# Side-chain changes in a minibinder against pyrophosphatase PpaX

How does a small helical protein hold on to a surface that is only partly greasy? This site on the pyrophosphatase PpaX, from Listeria monocytogenes serotype 4b, set methionine, leucine and valine among polar side chains and exposed backbone. Covering hydrocarbon is generally favorable, but covering a polar group strips away its water, a cost usually repaid only by a well-placed hydrogen bond.

The target sequence was: MTGKITTLLFDLDGTLINTNELIIKTFQVTFQEFMPDRVFTREDILPFIGPSLMETFREINPAHADEMRAFYREYNLKHHDDLILEYDGVYEAIRALYEEDYKLGIVSTKMYDTIMRGLKVTGLDKFFQVVIGLDQVSNAKPDPEGIEMALSLLNATKEEAIMIGDNYHDIEAGKNAETLTAGVAWAIKGPEHLAQFQPDFMLEKMSDLLAIVRDEE

The 66-residue binder began as: MSEEIREIVEELAEYLPEEADLLRRVAGELPEAYLRYAYEKARSGRKEVARNIFEQGVSNVERARN

All structures and binding outcomes here were computed by a structure prediction model, and none was measured. In each round, a script made a change to the parent sequence, meaning the best design so far. At the outset, the binder faced the target with its third and fourth helices.

1. We began with S59->T in the binder's fourth helix, where the serine had no consistent contact with the target. Given this change, the model expected improved binding, and T59 entered the parent sequence. The threonine had no consistent partner either, so the contacts did not explain the gain.

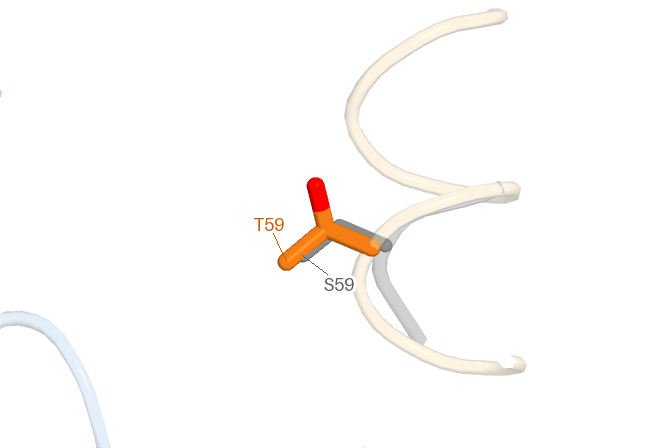
S59->T, with the old side chain gray and the new one orange; target residues, blue in close-ups, were too distant to be drawn here. Throughout, dashed lines are the polar contacts of just the one model drawn; the description keeps to bonds found in a majority of the models.

2. R46->F replaced a binder loop arginine that hydrogen-bonded to the backbone of target D135. The predicted interaction suffered badly. Phenylalanine found no lasting contact, and the binder also lost packing against target V131 and K126. The ring could not donate a hydrogen bond, so the change probably removed a tether that helped seat the binder.

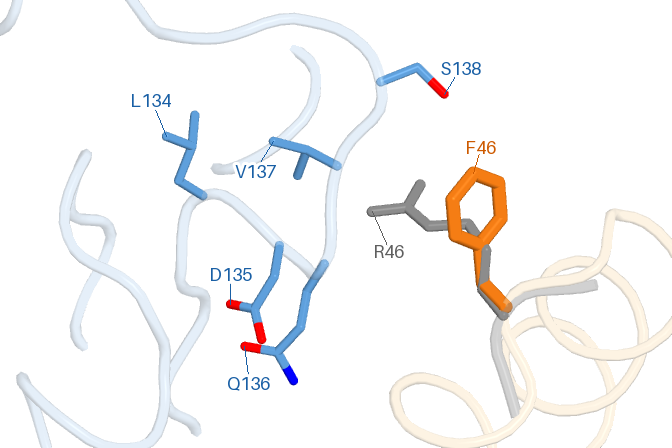
R46->F beside target L134, D135, Q136, V137 and S138.

3. A33->F enlarged an alanine in the binder's third helix that rested against target S152 and L153. Relative to the parent sequence, it made the modelled interaction far weaker. The model could no longer place the binder reliably, which suggested that a space suited to a methyl group could not take a ring.

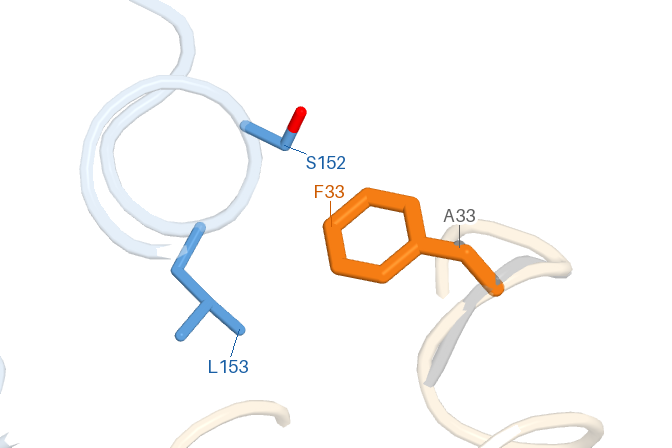
A33->F near target S152 and L153, with the old binder laid onto the new pose.

4. Q56->Y changed a fourth-helix glutamine that lay against target Y112 and V131 and hydrogen-bonded to the V131 backbone. Carrying it, the binder was predicted to attach much less firmly. The tyrosine still touched target Y112 but now met Q136 and bonded to D135, and the whole binder shifted. New hydrogen bonds formed to target S138 and S152, yet they apparently could not make up for the lost hold on the strand.

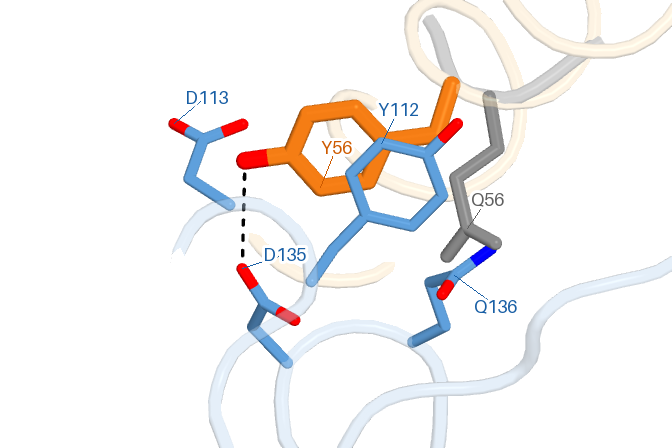
Q56->Y with target Y112, D113, D135 and Q136, the old binder overlaid on the new pose.

5. R63->W, further along that helix, replaced an arginine that leaned on target K126. Given this change, the model expected greatly diminished binding. Tryptophan kept that contact and added a hydrogen bond to target Y98, so the contacts alone did not account for the loss. Perhaps a flexible, positive side chain was better suited to the neighborhood of target D125.

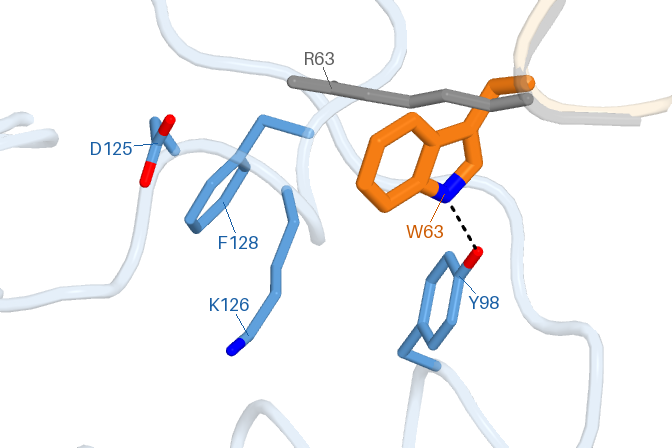
R63->W among target Y98, D125, K126 and F128.

6. V49->K put a lysine in the fourth helix, where the binder's valine touched target Q136. The computed interaction suffered severely. The binder adopted a different pose, with the lysine against R214 and E217 at the target's C-terminus, bonding to the backbone of E216 and E217. A long, charged side chain seemed to fit poorly in the original seat.

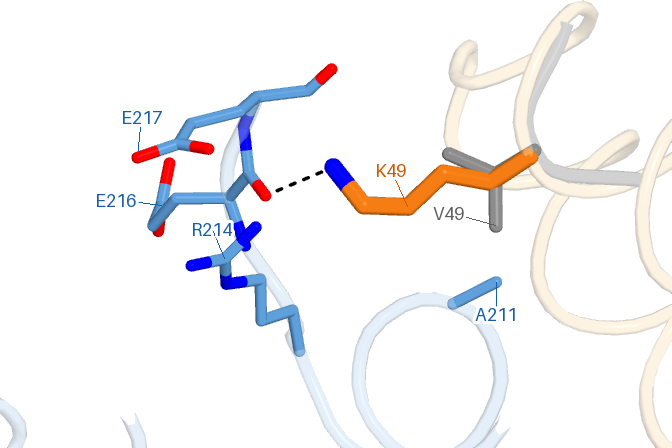
V49->K with target A211, R214, E216 and E217, the old binder superimposed on the new pose.

7. N52->L exchanged a fourth-helix asparagine, lying against target Y112, for a hydrocarbon of similar size. Relative to the parent sequence, the predicted interaction became much weaker. Leucine still met target Y112, but contacts around it rearranged: some appeared, while binder Q56 left that tyrosine and binder K41 lost its bond to target Q136. The amide may have suited these polar surroundings better.

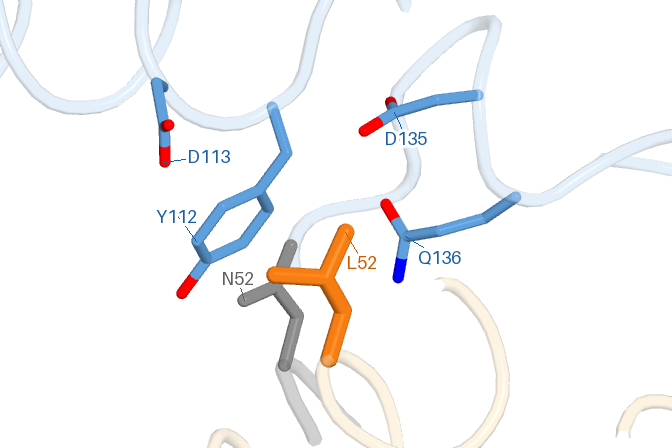
N52->L alongside target Y112, D113, D135 and Q136.

8. N60->L altered another fourth-helix asparagine, which touched target Q129 and hydrogen-bonded to its backbone. With leucine there, the binder was expected to attach less firmly. The packing survived but the hydrogen bond did not, probably leaving a backbone group covered without a partner.

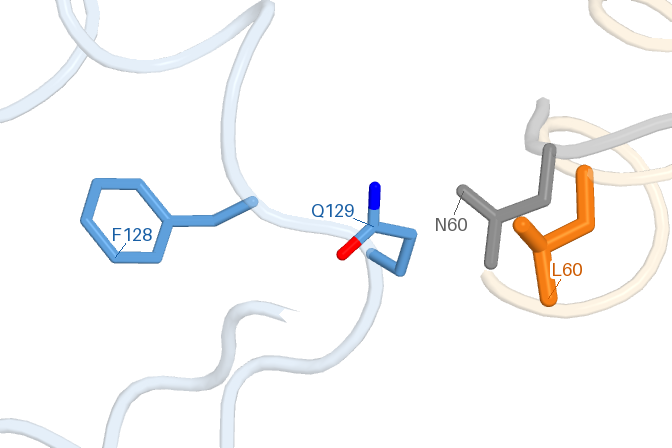
N60->L next to target F128 and Q129.

9. K41->H replaced a third-helix lysine that bonded to the backbone of target Q136. Given this change, the model expected essentially unaltered binding, and the parent sequence kept lysine. Histidine preserved the bond and also rested against that glutamine, while binder Y37 lost touch with target L153. One donor could apparently stand in for another.

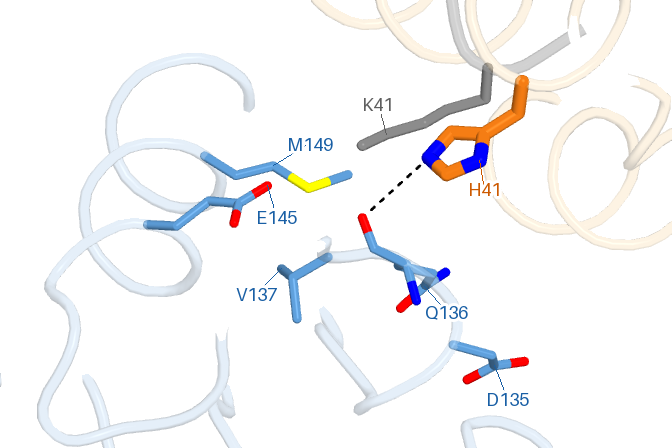
K41->H with target D135, Q136, V137, E145 and M149.

10. A33->V returned to the binder alanine facing target S152 and L153. The modelled interaction suffered. Valine reached the same residues, but binder Q56 traded its packing on target Y112 and V131 for V130, and binder R63 left target K126. Taken with the phenylalanine result, this suggested that even modest bulk here disturbed the seating of the neighboring helix.

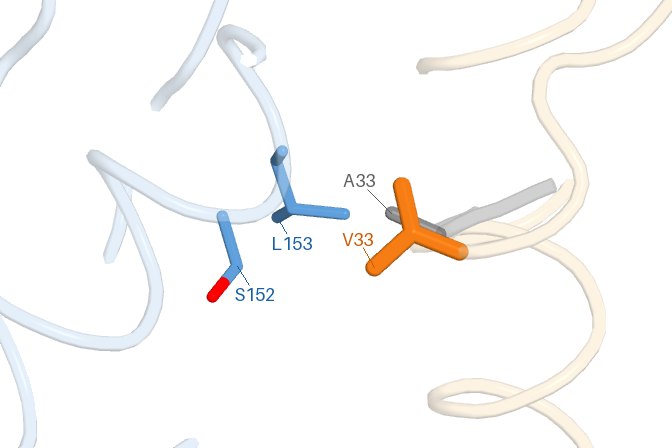
A33->V facing target S152 and L153.

11. Q56->I revisited the binder glutamine that touched target Y112 and V131 and bonded to the latter's backbone. Relative to the parent sequence, it made the computed interaction far weaker. No dependable bound arrangement emerged. Both isoleucine and tyrosine lacked glutamine's flexible arm ending in an amide, which was probably what reaching that backbone required.

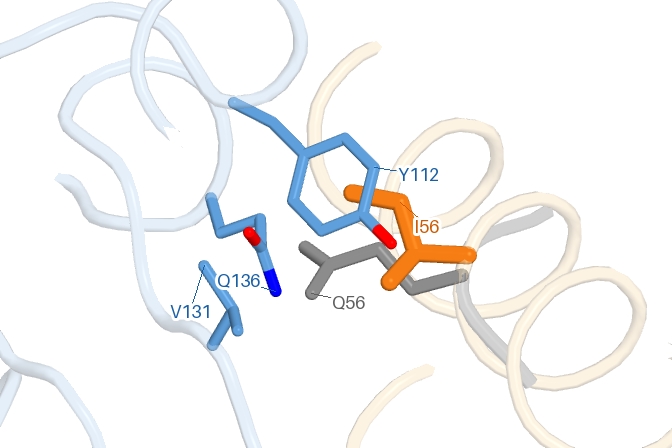
Q56->I near target Y112, V131 and Q136, with the old binder laid onto the new pose.

12. V49->L added a carbon to the binder valine that sat against target Q136. Carrying leucine, the binder was predicted to hold on far less firmly. The model was unsure where to put it, so there were no trustworthy contacts to read. Since an uncharged replacement had now fared poorly too, valine's short, branched shape seemed to matter.

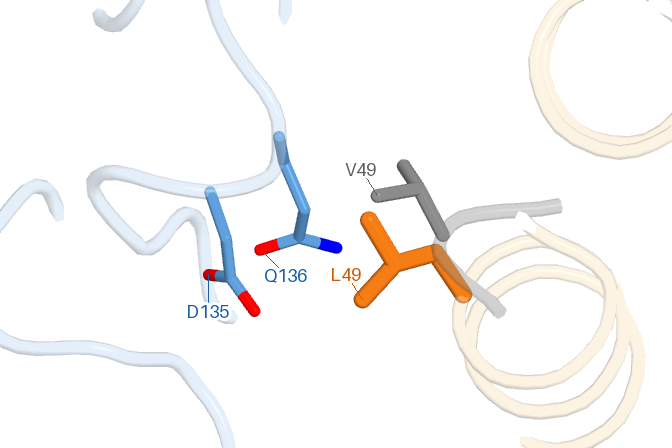
V49->L beside target D135 and Q136.

13. Y34->W enlarged a third-helix aromatic residue that lay on target L153. Given this change, the model expected much the same binding, and tyrosine stayed. Tryptophan touched target V130 and L153 and bonded to the L153 backbone, while binder A33 lost its contact with that leucine. The gains and the loss may have cancelled.

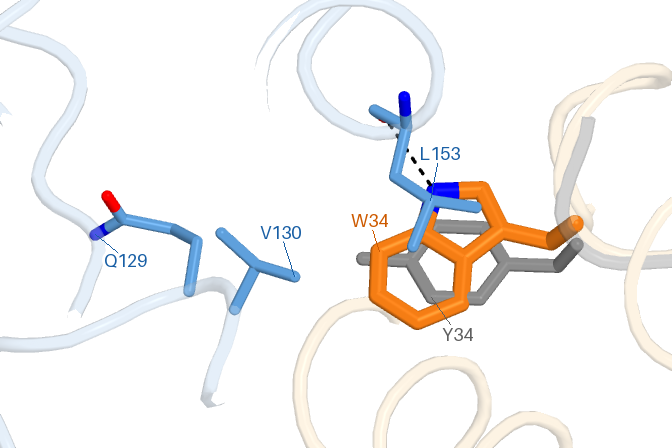
Y34->W with target Q129, V130 and L153.

14. N60->H put a polar ring in place of the binder asparagine that bonded to the backbone of target Q129. The predicted interaction suffered. Like leucine, histidine touched that glutamine without making the bond, and binder Y37 also slipped off target L153. Polarity alone seemed insufficient without asparagine's geometry.

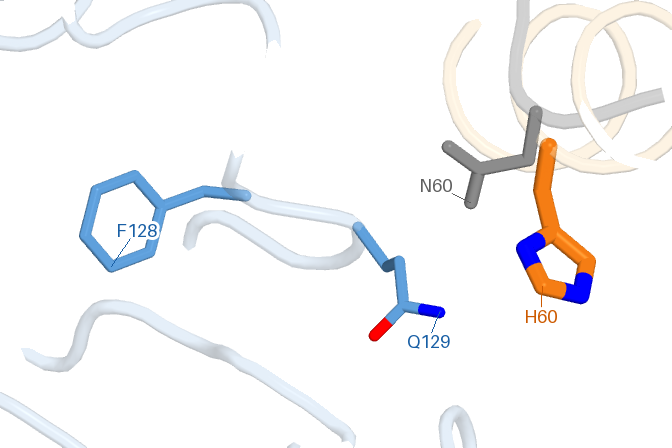
N60->H alongside target F128 and Q129.

15. Y37->V shrank a third-helix tyrosine that spread across target M149, S152 and L153. Relative to the parent sequence, it made the modelled interaction slightly stronger, and it was carried forward with T59. Valine touched only target L153. Binder I53 now reached that leucine too, and binder N52 gained a hydrogen bond to target Q136 as binder K41 lost its own. The smaller side chain may have let its neighbors settle a little better.

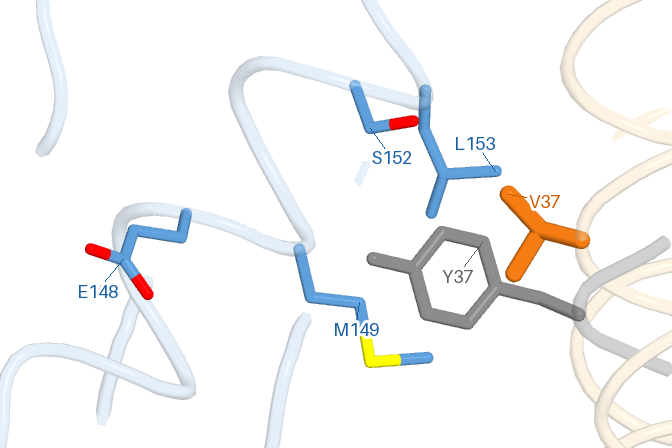
Y37->V near target E148, M149, S152 and L153.

16. I53->Y changed the fourth-helix isoleucine that now rested on target L153. With tyrosine there, the binder was expected to attach much less firmly. The new side chain reached target I132, Q136, M149 and L153 and bonded to the Q136 backbone, but binder V37, K41 and N52 lost their respective holds on target L153, M149 and Q136. It probably won its contacts by crowding out its neighbors.

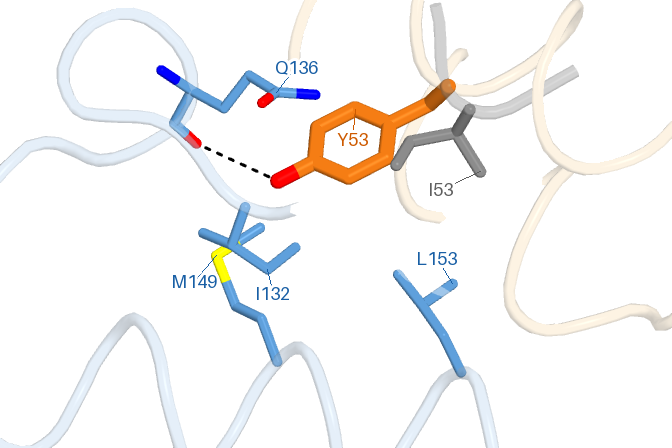
I53->Y among target I132, Q136, M149 and L153.

17. Y34->F removed the hydroxyl from a binder tyrosine that, in the current parent sequence, lay on target L153 and bonded to the backbone of target Q129. Given this change, the model expected improved binding, and it was kept. Phenylalanine retained the leucine contact without the bond. Tryptophan's hydrogen bond had brought no net benefit either, so a polar group here may not have earned more than it cost in lost water.

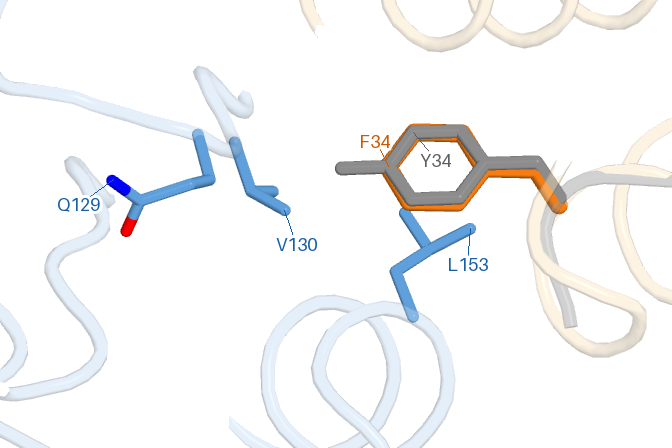
Y34->F beside target Q129, V130 and L153.

The best design overall carried Y34->F/Y37->V/S59->T. Its predicted binding was far better than that of the starting design, and the model was confident of its interface.

Its sequence was: MSEEIREIVEELAEYLPEEADLLRRVAGELPEAFLRVAYEKARSGRKEVARNIFEQGVTNVERARN

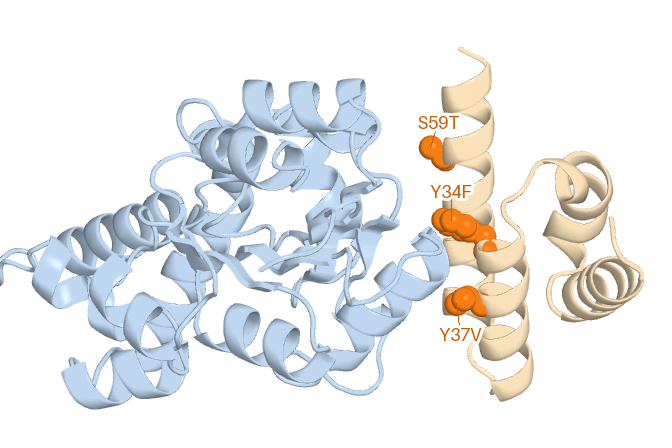
The whole final complex, with the target pale blue, the binder pale orange and the side chains that differ from the start as orange spheres.

So what did this target want from a binder? Over target M149 and L153, the predictions favored nonpolar side chains of the proper size: a tiny alanine at binder position 33, phenylalanine at 34, isoleucine at 53 and, by a slight margin, valine at 37. Against target Q136, they favored a compact valine at binder position 49.

Around that patch, they favored polar side chains able to reach the target's backbone. In the final model, binder R46 bonded to target D135, binder Q56 to target V131, binder N60 to target Q129, and binder R63 to target D125. Binder N52 supplied an amide between target Y112 and Q136. Binder position 41 accepted lysine or histidine when tested, and threonine was preferred at 59 for no visible reason.

The predictions argued against adding bulk at binder positions 33, 49 and 53, and against trading those arginines and amides for rings or hydrocarbon chains. They favored a side chain that left its neighbors well seated over a larger one that merely touched more of the target.